The surface this binder covers on the toxin CcdB is mostly loops, with a few strands supplying a hydrophobic patch between them. The binder is a 67-residue minibinder that lays two helices across the site.

Target sequence: MAQFDVYANPVAGMEGGAPFVVDVQSDHLAGLPTRMIMPLAALDDCQPLRHLNPPMEVGDERFALMTQFMAAVPRQVLGTPVGSLADQRALILAALDFLFTGI

Starting binder: MTPREKYIAAYERFKQANKGWGRALEETGDPNSPESRAAHRVYLKANRDLRRAWRRALVADDDDDDN

Predicted starting complex, target first:
């Protein structure tokens, strides 16, 4: 479990909805019982706002980062990571800045 | 319906509302047309409903697993 790890959506997996979530919680907070996650939705399923919902590459596919849908989940509902967005952290951090500051 | 099923259904409505809003913008060429504004209101409601269903489904994990 590390910041920016990607998991199957703990609610529906691949049965529908957004297929993945990304853990955006700092590794310094790994002792907490919850992780802060954001859904990764198929680009065609939504209207991505340019700065708020940047496209994220997971494997050879791209998904919209659903920053405004972030939520805390118990850490035990997250299974084995299926990937990582750590190499794209600057886009995720910029989306968080935009969510909170509007710039 | 279970919280999971409600989330899946809300996501489908959100997806369809997004397509409807995009279609209205394309057909009118005007985001302020009555058609585009009506479609945008449908999208905003679907977005709020999806957010609620998402949060509820996330906390209901124990209920889904109580068997």
């Amino acid at each position: 479990m590390a910041q920016f790890d990607v998991y199957a959506n703990p609610v529906a997996g691949m049965e529908g909805g957004a297929p993945f979530v990304v853990d955006v919680q700092s590794d310094h907070l790994a002792g907490l019982p919850t992780r802060m996650i954001m859904p990764l939705a198929a680009l065609d399923d939504c209207q991505p706002l340019r700065h708020l919902n940047p496209p994220m590459e997971v494997g050879d596919e791209r998904f919209a980062l659903m920053t405004q849908f972030m939520a805390a989940v118990p850490r035990q509902v997250l299974g084995t990571p299926v990937g990582s967005l750590a190499d794209q952290r600057a886009l995720i951090l910029a989306a968080l800045d935009f969510l909170f500051t509007g710039i | 319906m279970t919280p999971r099923e409600k989330y899946i259904a809300a996501y489908e409505r959100f997806k369809q509302a997004n397509k409807g809003w995009g279609r209205a913008l394309e057909e009118t060429g005007d985001p302020n047309s009555p058609e585009s504004r009506a479609a945008h209101r449908v999208y905003l409601k679907a977005n709020r409903d999806l957010r609620r269903a998402w949060r509820r489904a996330l906390v209901a994990d124990d209920d889904d697993d109580d068997n």

All structures and effects on binding here are computed, not measured in an experiment. Mutations are always in the binder, and each variant is built on and compared with the reference, meaning the best design so far.

## Variant 1: p.Arg51Asp

The predicted interaction with CcdB benefits greatly from p.Arg51Asp. In helix 2, Arg51 only grazes target Gln68 and Phe69, whereas aspartate rests against Phe69. Binder Arg55 also gains a hydrogen bond to the backbone of target Gln68, so the shorter side chain may let the helix settle better. This becomes the reference.

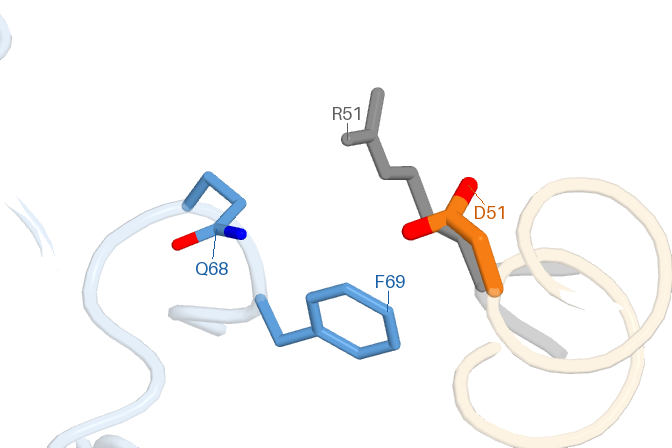
p.Arg51Asp beside target Gln68 and Phe69, with the old side chain gray, the new one orange and target residues blue. Dashes in these pictures mark polar contacts in a single prediction; the text follows the consensus of the predictions, so the two can differ.

## Variant 2: p.Ala57Ile

p.Ala57Ile versus the reference: much weaker, as modelled. Ala57 in helix 2 sits against target Val11, and the variant has no reliable bound arrangement. Isoleucine is hydrophobic too, but probably too bulky for a space that suits a methyl group.

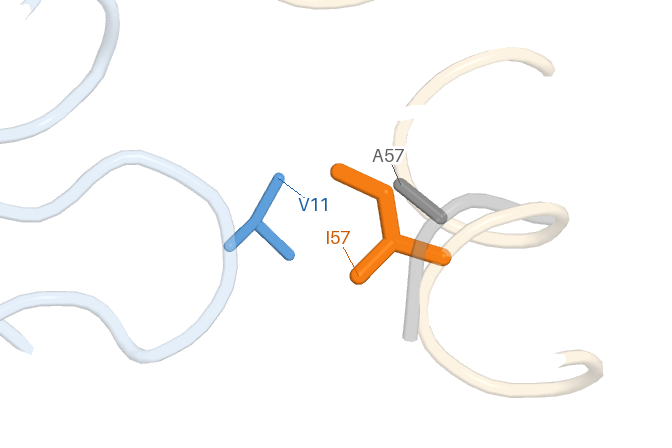
p.Ala57Ile overlaid on the reference pose, beside target Val11.

## Variant 3: p.Ile8Leu, p.Lys15Arg, p.Arg55Lys

With p.Ile8Leu, p.Lys15Arg and p.Arg55Lys, the binder is expected to hold CcdB far more loosely. In the reference, Ile8 touches target Ala12 and Gly16, Lys15 meets target Asp45, and Arg55 hydrogen-bonds to the target backbone at Gln68 and Met70. The swaps look conservative, but lysine and arginine differ in reach and bonding geometry. No dependable pose shows which matters.

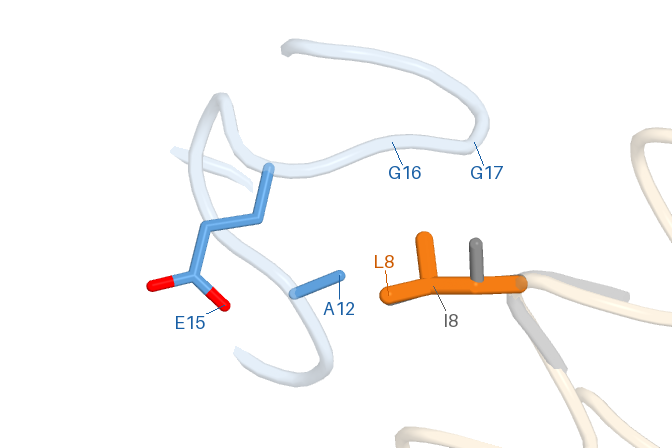
p.Ile8Leu overlaid near target Ala12, Glu15, Gly16 and Gly17.

## Variant 4: p.Asp65Ser

The computed interaction is essentially unaffected by p.Asp65Ser. Neither residue at this position near the binder's C-terminus makes lasting contact with CcdB, which likely explains the indifference. The reference stays.

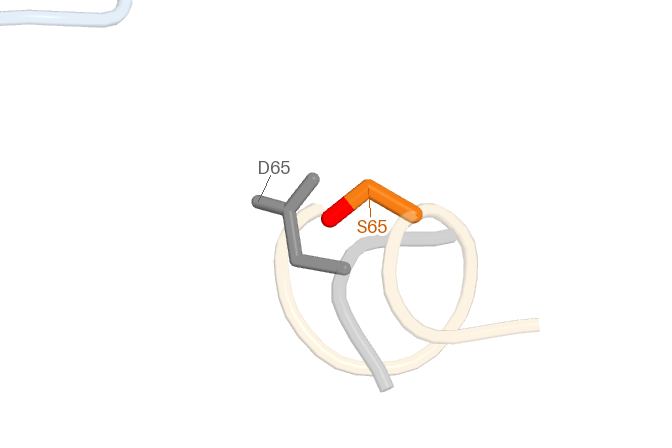
p.Asp65Ser, with no target residue close enough to draw.

## Variant 5: p.Tyr7Ile, p.Ala57Leu, p.Leu58Tyr

p.Tyr7Ile, p.Ala57Leu and p.Leu58Tyr against the reference: predicted to be far weaker, with no trustworthy placement. All three original residues touch target Val11, and Tyr7 also hydrogen-bonds to target Asn9 and the Ala18 backbone. Lost bonds and crowding around Val11 are both plausible causes.

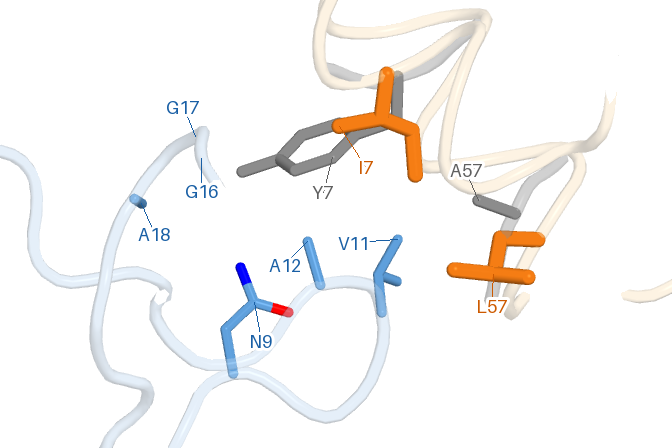
p.Tyr7Ile and p.Ala57Leu overlaid near target Asn9, Val11 and Ala18.

## Variant 6: p.Trp54Val

As for p.Trp54Val, modelled binding is much looser. Trp54 in helix 2 nestles among target Asn9, Val11, Ile37, Pro39 and Phe69, and hydrogen-bonds to the Phe69 backbone. Valine can neither span that patch nor donate a side-chain hydrogen bond, presumably why no convincing complex emerges.

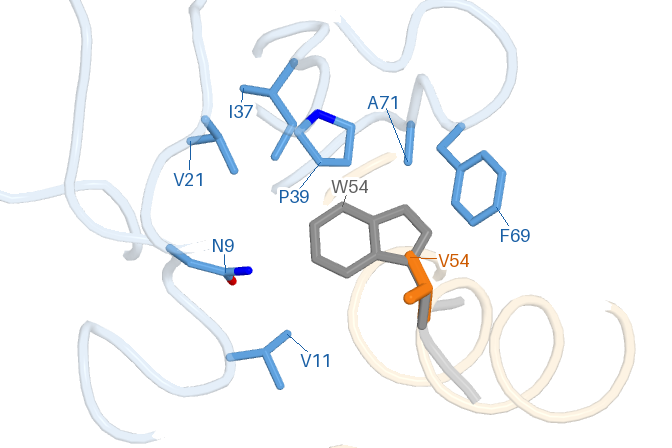
p.Trp54Val overlaid among target Val11, Ile37, Pro39 and Phe69.

## Variant 7: p.Ile8Leu, p.Asn18Ser, p.Asp65Ser

The predicted interaction benefits from p.Ile8Leu, p.Asn18Ser and p.Asp65Ser together, and all three carry forward. Leu8 keeps the contacts with target Ala12 and Gly16, and Ser65 stays uninvolved. Ser18 in helix 1 retains target Cys46 but gives up asparagine's contact with Asp45 and hydrogen bond to Gln47.

Elsewhere, binder Lys15 gains a salt bridge to target Asp45, binder Trp21 reaches target Leu49, and binder Arg4 loses contact with target Ala12. The smaller serine may let its neighbours engage, though it is not tested alone. Leu8 being tolerated here also points suspicion at the other two mutations in variant 3.

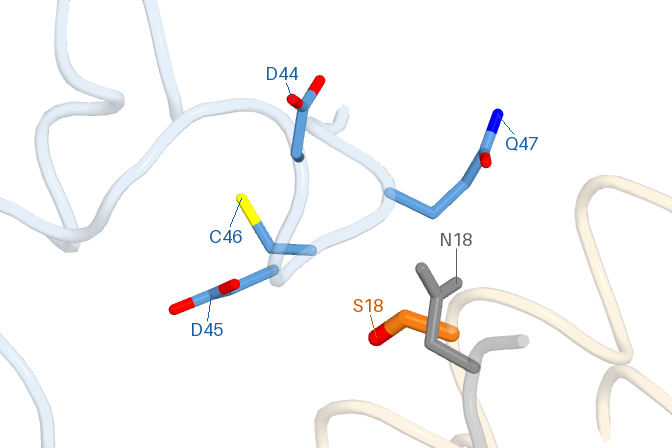
p.Asn18Ser beside target Asp44, Asp45, Cys46 and Gln47.

## Variant 8: p.Tyr7Phe

p.Tyr7Phe versus the reference: much weaker by computation, with no settled pose. Phenylalanine keeps the ring that lies on target Val11, Ala12 and Gly17, but lacks the hydroxyl. That suggests the hydrogen bonds to target Asn9 and the Ala18 backbone are central to anchoring helix 1.

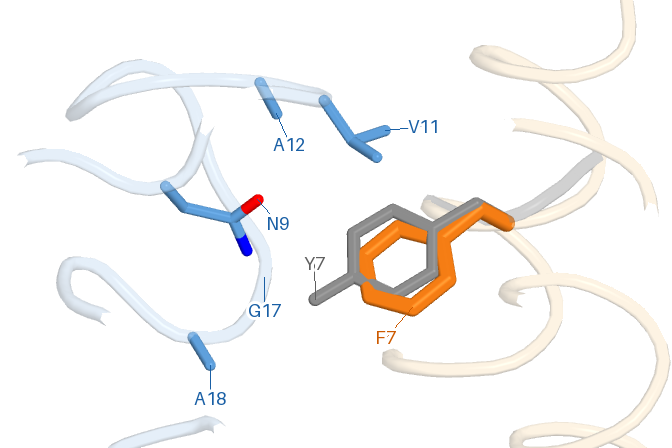
p.Tyr7Phe overlaid near target Asn9, Val11 and Ala18.

## Variant 9: p.Trp54Lys

With p.Trp54Lys, the binder is predicted to grip far more loosely and cannot be placed reliably. Lysine is long, but it would bring a charge to the greasy patch around target Ile37 and Pro39. Like valine, it lacks the broad indole face that seems to fit there.

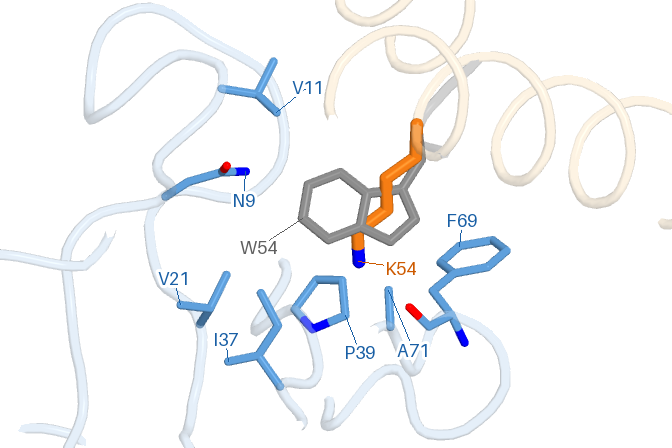
p.Trp54Lys overlaid among target Val21, Ile37, Pro39 and Phe69.

## Variant 10: p.Leu25Met, p.Asn47Thr, p.Leu58Pro

The modelled interaction suffers badly under p.Leu25Met, p.Asn47Thr and p.Leu58Pro, leaving no clear binding mode. Beforehand, Leu25 just brushes target Gln47, Asn47 leans on target Phe69, and Leu58 covers target Val11 and Val73. Proline distorting helix 2 is the natural suspect, but the combination cannot establish that.

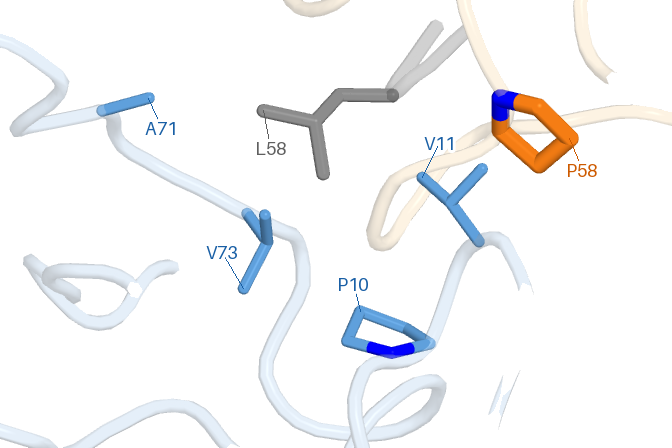
p.Leu58Pro overlaid near target Pro10, Val11, Ala71 and Val73.

## Variant 11: p.Gly22Leu, p.Asp51Thr, p.Ala57Leu

p.Gly22Leu, p.Asp51Thr and p.Ala57Leu compared with the reference: far weaker in prediction, and the pose is uncertain. Gly22 scarcely reaches target Gln47, while Asp51 contacts target Phe69 and Ala57 target Val11. Extra bulk at binder position 57 echoes variant 2, although the other mutations may contribute.

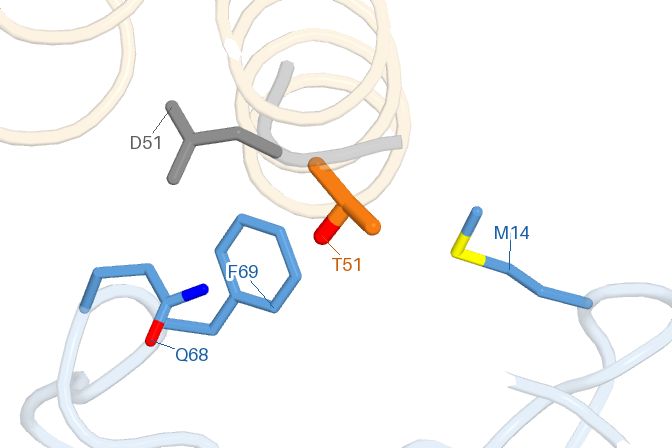
p.Asp51Thr near target Met14, Gln68 and Phe69.

## Variant 12: p.Tyr7Phe, p.Trp21Tyr, p.Trp54Phe

For p.Tyr7Phe, p.Trp21Tyr and p.Trp54Phe, expected binding is much looser, with no credible complex. All stay aromatic, but the hydrogen-bonding groups of binder Tyr7 and Trp54 disappear, and the ring facing target Gln47 and Leu49 shrinks. Given variant 8, p.Tyr7Phe alone could account for this.

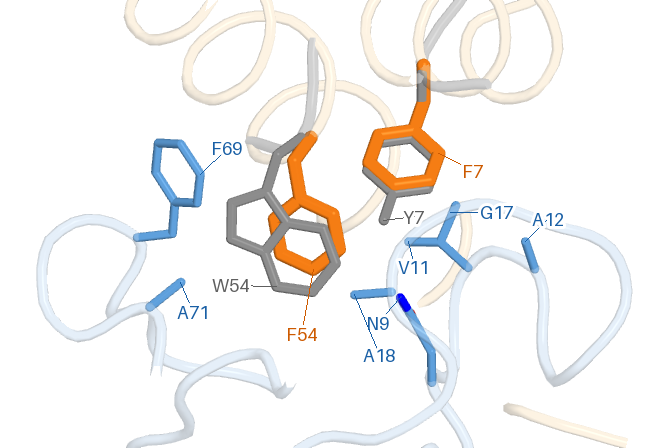
p.Trp54Phe and p.Tyr7Phe overlaid near target Asn9, Val11, Ala18 and Phe69.

## Variant 13: p.Tyr11Arg

The computed interaction suffers heavily with p.Tyr11Arg. Binder Tyr11 in helix 1 lies over target Gly17, Ala18 and Asp45, hydrogen-bonding to the last. Arginine could in principle pair with that aspartate, yet no reliable pose results, so the flat ring's fit probably matters more than complementary charge.

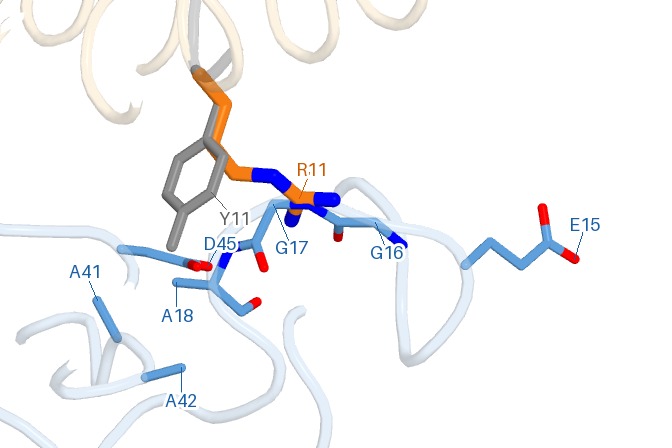
p.Tyr11Arg overlaid near target Gly17, Ala18 and Asp45.

## Variant 14: p.Arg4Lys, p.Asp51Asn, p.Trp54Phe

p.Arg4Lys, p.Asp51Asn and p.Trp54Phe versus the reference: modelled as much weaker, without a well-defined placement. Arg4 hydrogen-bonds to the backbone of target Val11 and forms a salt bridge with Glu15, while Asp51 and Trp54 both meet target Phe69. Losing the indole is a likely cause, though the effects are not separated.

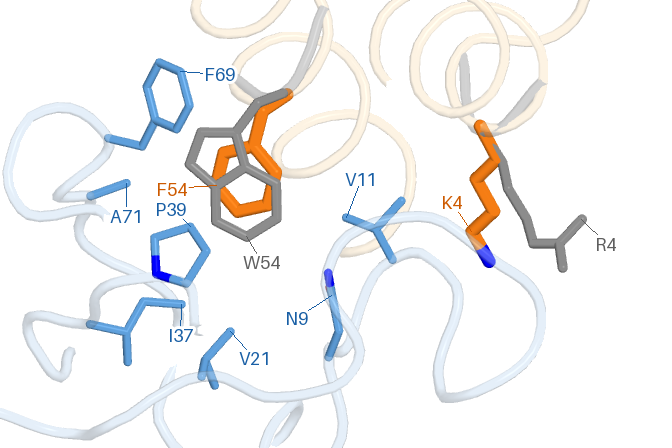
p.Trp54Phe and p.Arg4Lys overlaid near target Val11, Ile37 and Phe69.

## Variant 15: p.Arg55Tyr, p.Leu58Gln

Carrying p.Arg55Tyr and p.Leu58Gln, the binder is predicted to attach far more loosely, in no dependable orientation. Tyrosine may not reproduce Arg55's hydrogen bond to the backbone of target Met70, and polar glutamine is a poor match for target Val11 and Val73. Either or both could be responsible.

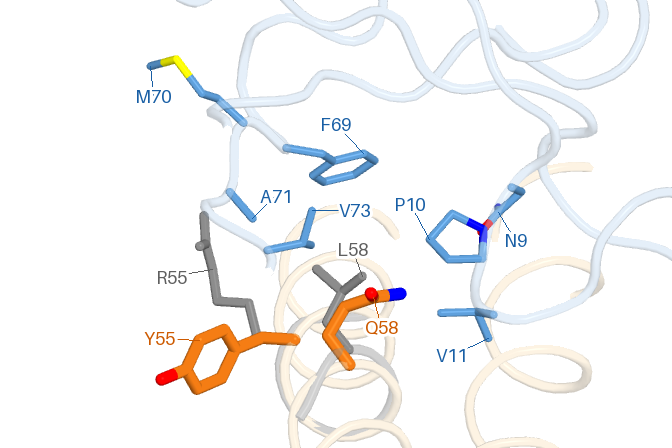
p.Leu58Gln and p.Arg55Tyr overlaid near target Val11, Met70 and Val73.

## Variant 16: p.Asp61Ala, p.Asp62Ala

The modelled interaction benefits from p.Asp61Ala and p.Asp62Ala, and both join the reference. Neither aspartate, late in helix 2, has a persistent target contact. Now Ala61 skims target Pro10 and Val77, Ala62 sits on target Pro74, and binder Asp66 gains a hydrogen bond to target Gln76. Alanine favors helices and plausibly suits this nonpolar surface better than a carboxylate.

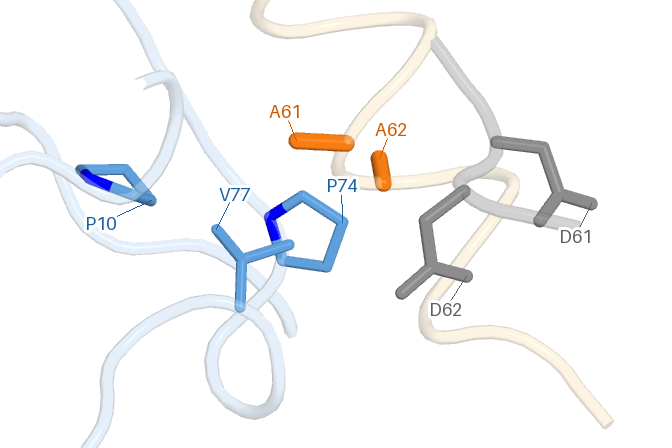
p.Asp62Ala and p.Asp61Ala near target Pro10, Pro74 and Val77, with the old binder overlaid on the new pose.

## Variant 17: p.Tyr11Asn, p.Phe14Gln, p.Trp54Phe

p.Tyr11Asn, p.Phe14Gln and p.Trp54Phe against the reference: computed to be far weaker, with no trustworthy pose. Polar amides replace the rings of Tyr11, on target Gly17, Ala18 and Asp45, and Phe14, on target Cys46 and Met66. With the indole gone too, both helices probably lose packing, in unknown proportions.

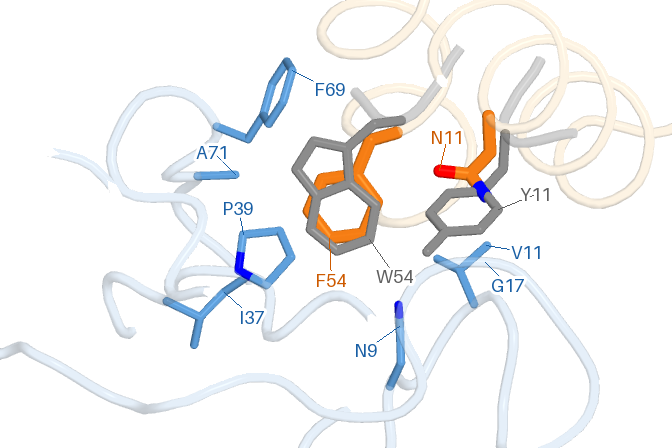
p.Trp54Phe and p.Tyr11Asn near target Val11, Gly17, Ile37 and Phe69.

## What the predictions favor

The best design overall is variant 16, predicted to bind far better than the start. It carries p.Ile8Leu, p.Asn18Ser, p.Arg51Asp, p.Asp61Ala, p.Asp62Ala and p.Asp65Ser.

Final binder: MTPREKYLAAYERFKQASKGWGRALEETGDPNSPESRAAHRVYLKANRDLDRAWRRALVAAADDSDN

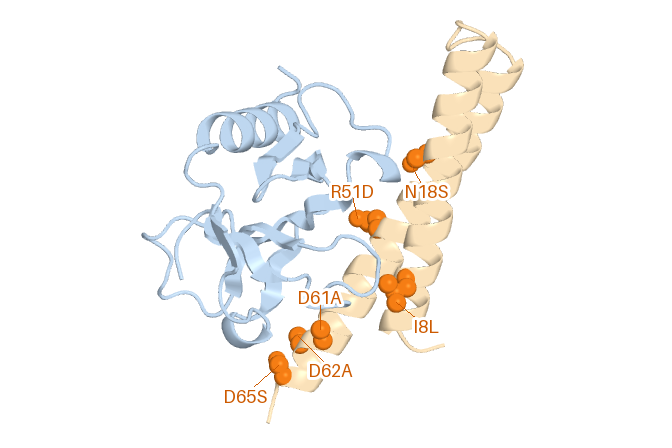
The final complex, with the target pale blue, the binder pale orange and side chains that differ from the start as orange spheres.

The predictions favor three binder aromatics that both pack and hydrogen-bond: Tyr7 at target Asn9 and Ala18, Tyr11 at target Asp45, and Trp54 across the hydrophobic patch to the backbone of target Phe69. Target Val11 appears to want a small neighbour at binder position 57. Binder Phe14 and Leu58 add hydrophobic cover, and Arg4, Lys15 and Arg55 add polar links, although these are changed only in combinations.

Around that core, the predictions prefer aspartate to arginine at binder position 51 and, as parts of grouped changes, serine at 18 and alanines at 61 and 62. They argue against removing the Tyr7 hydroxyl, trading the aromatic anchors for small or charged residues, or adding bulk at position 57.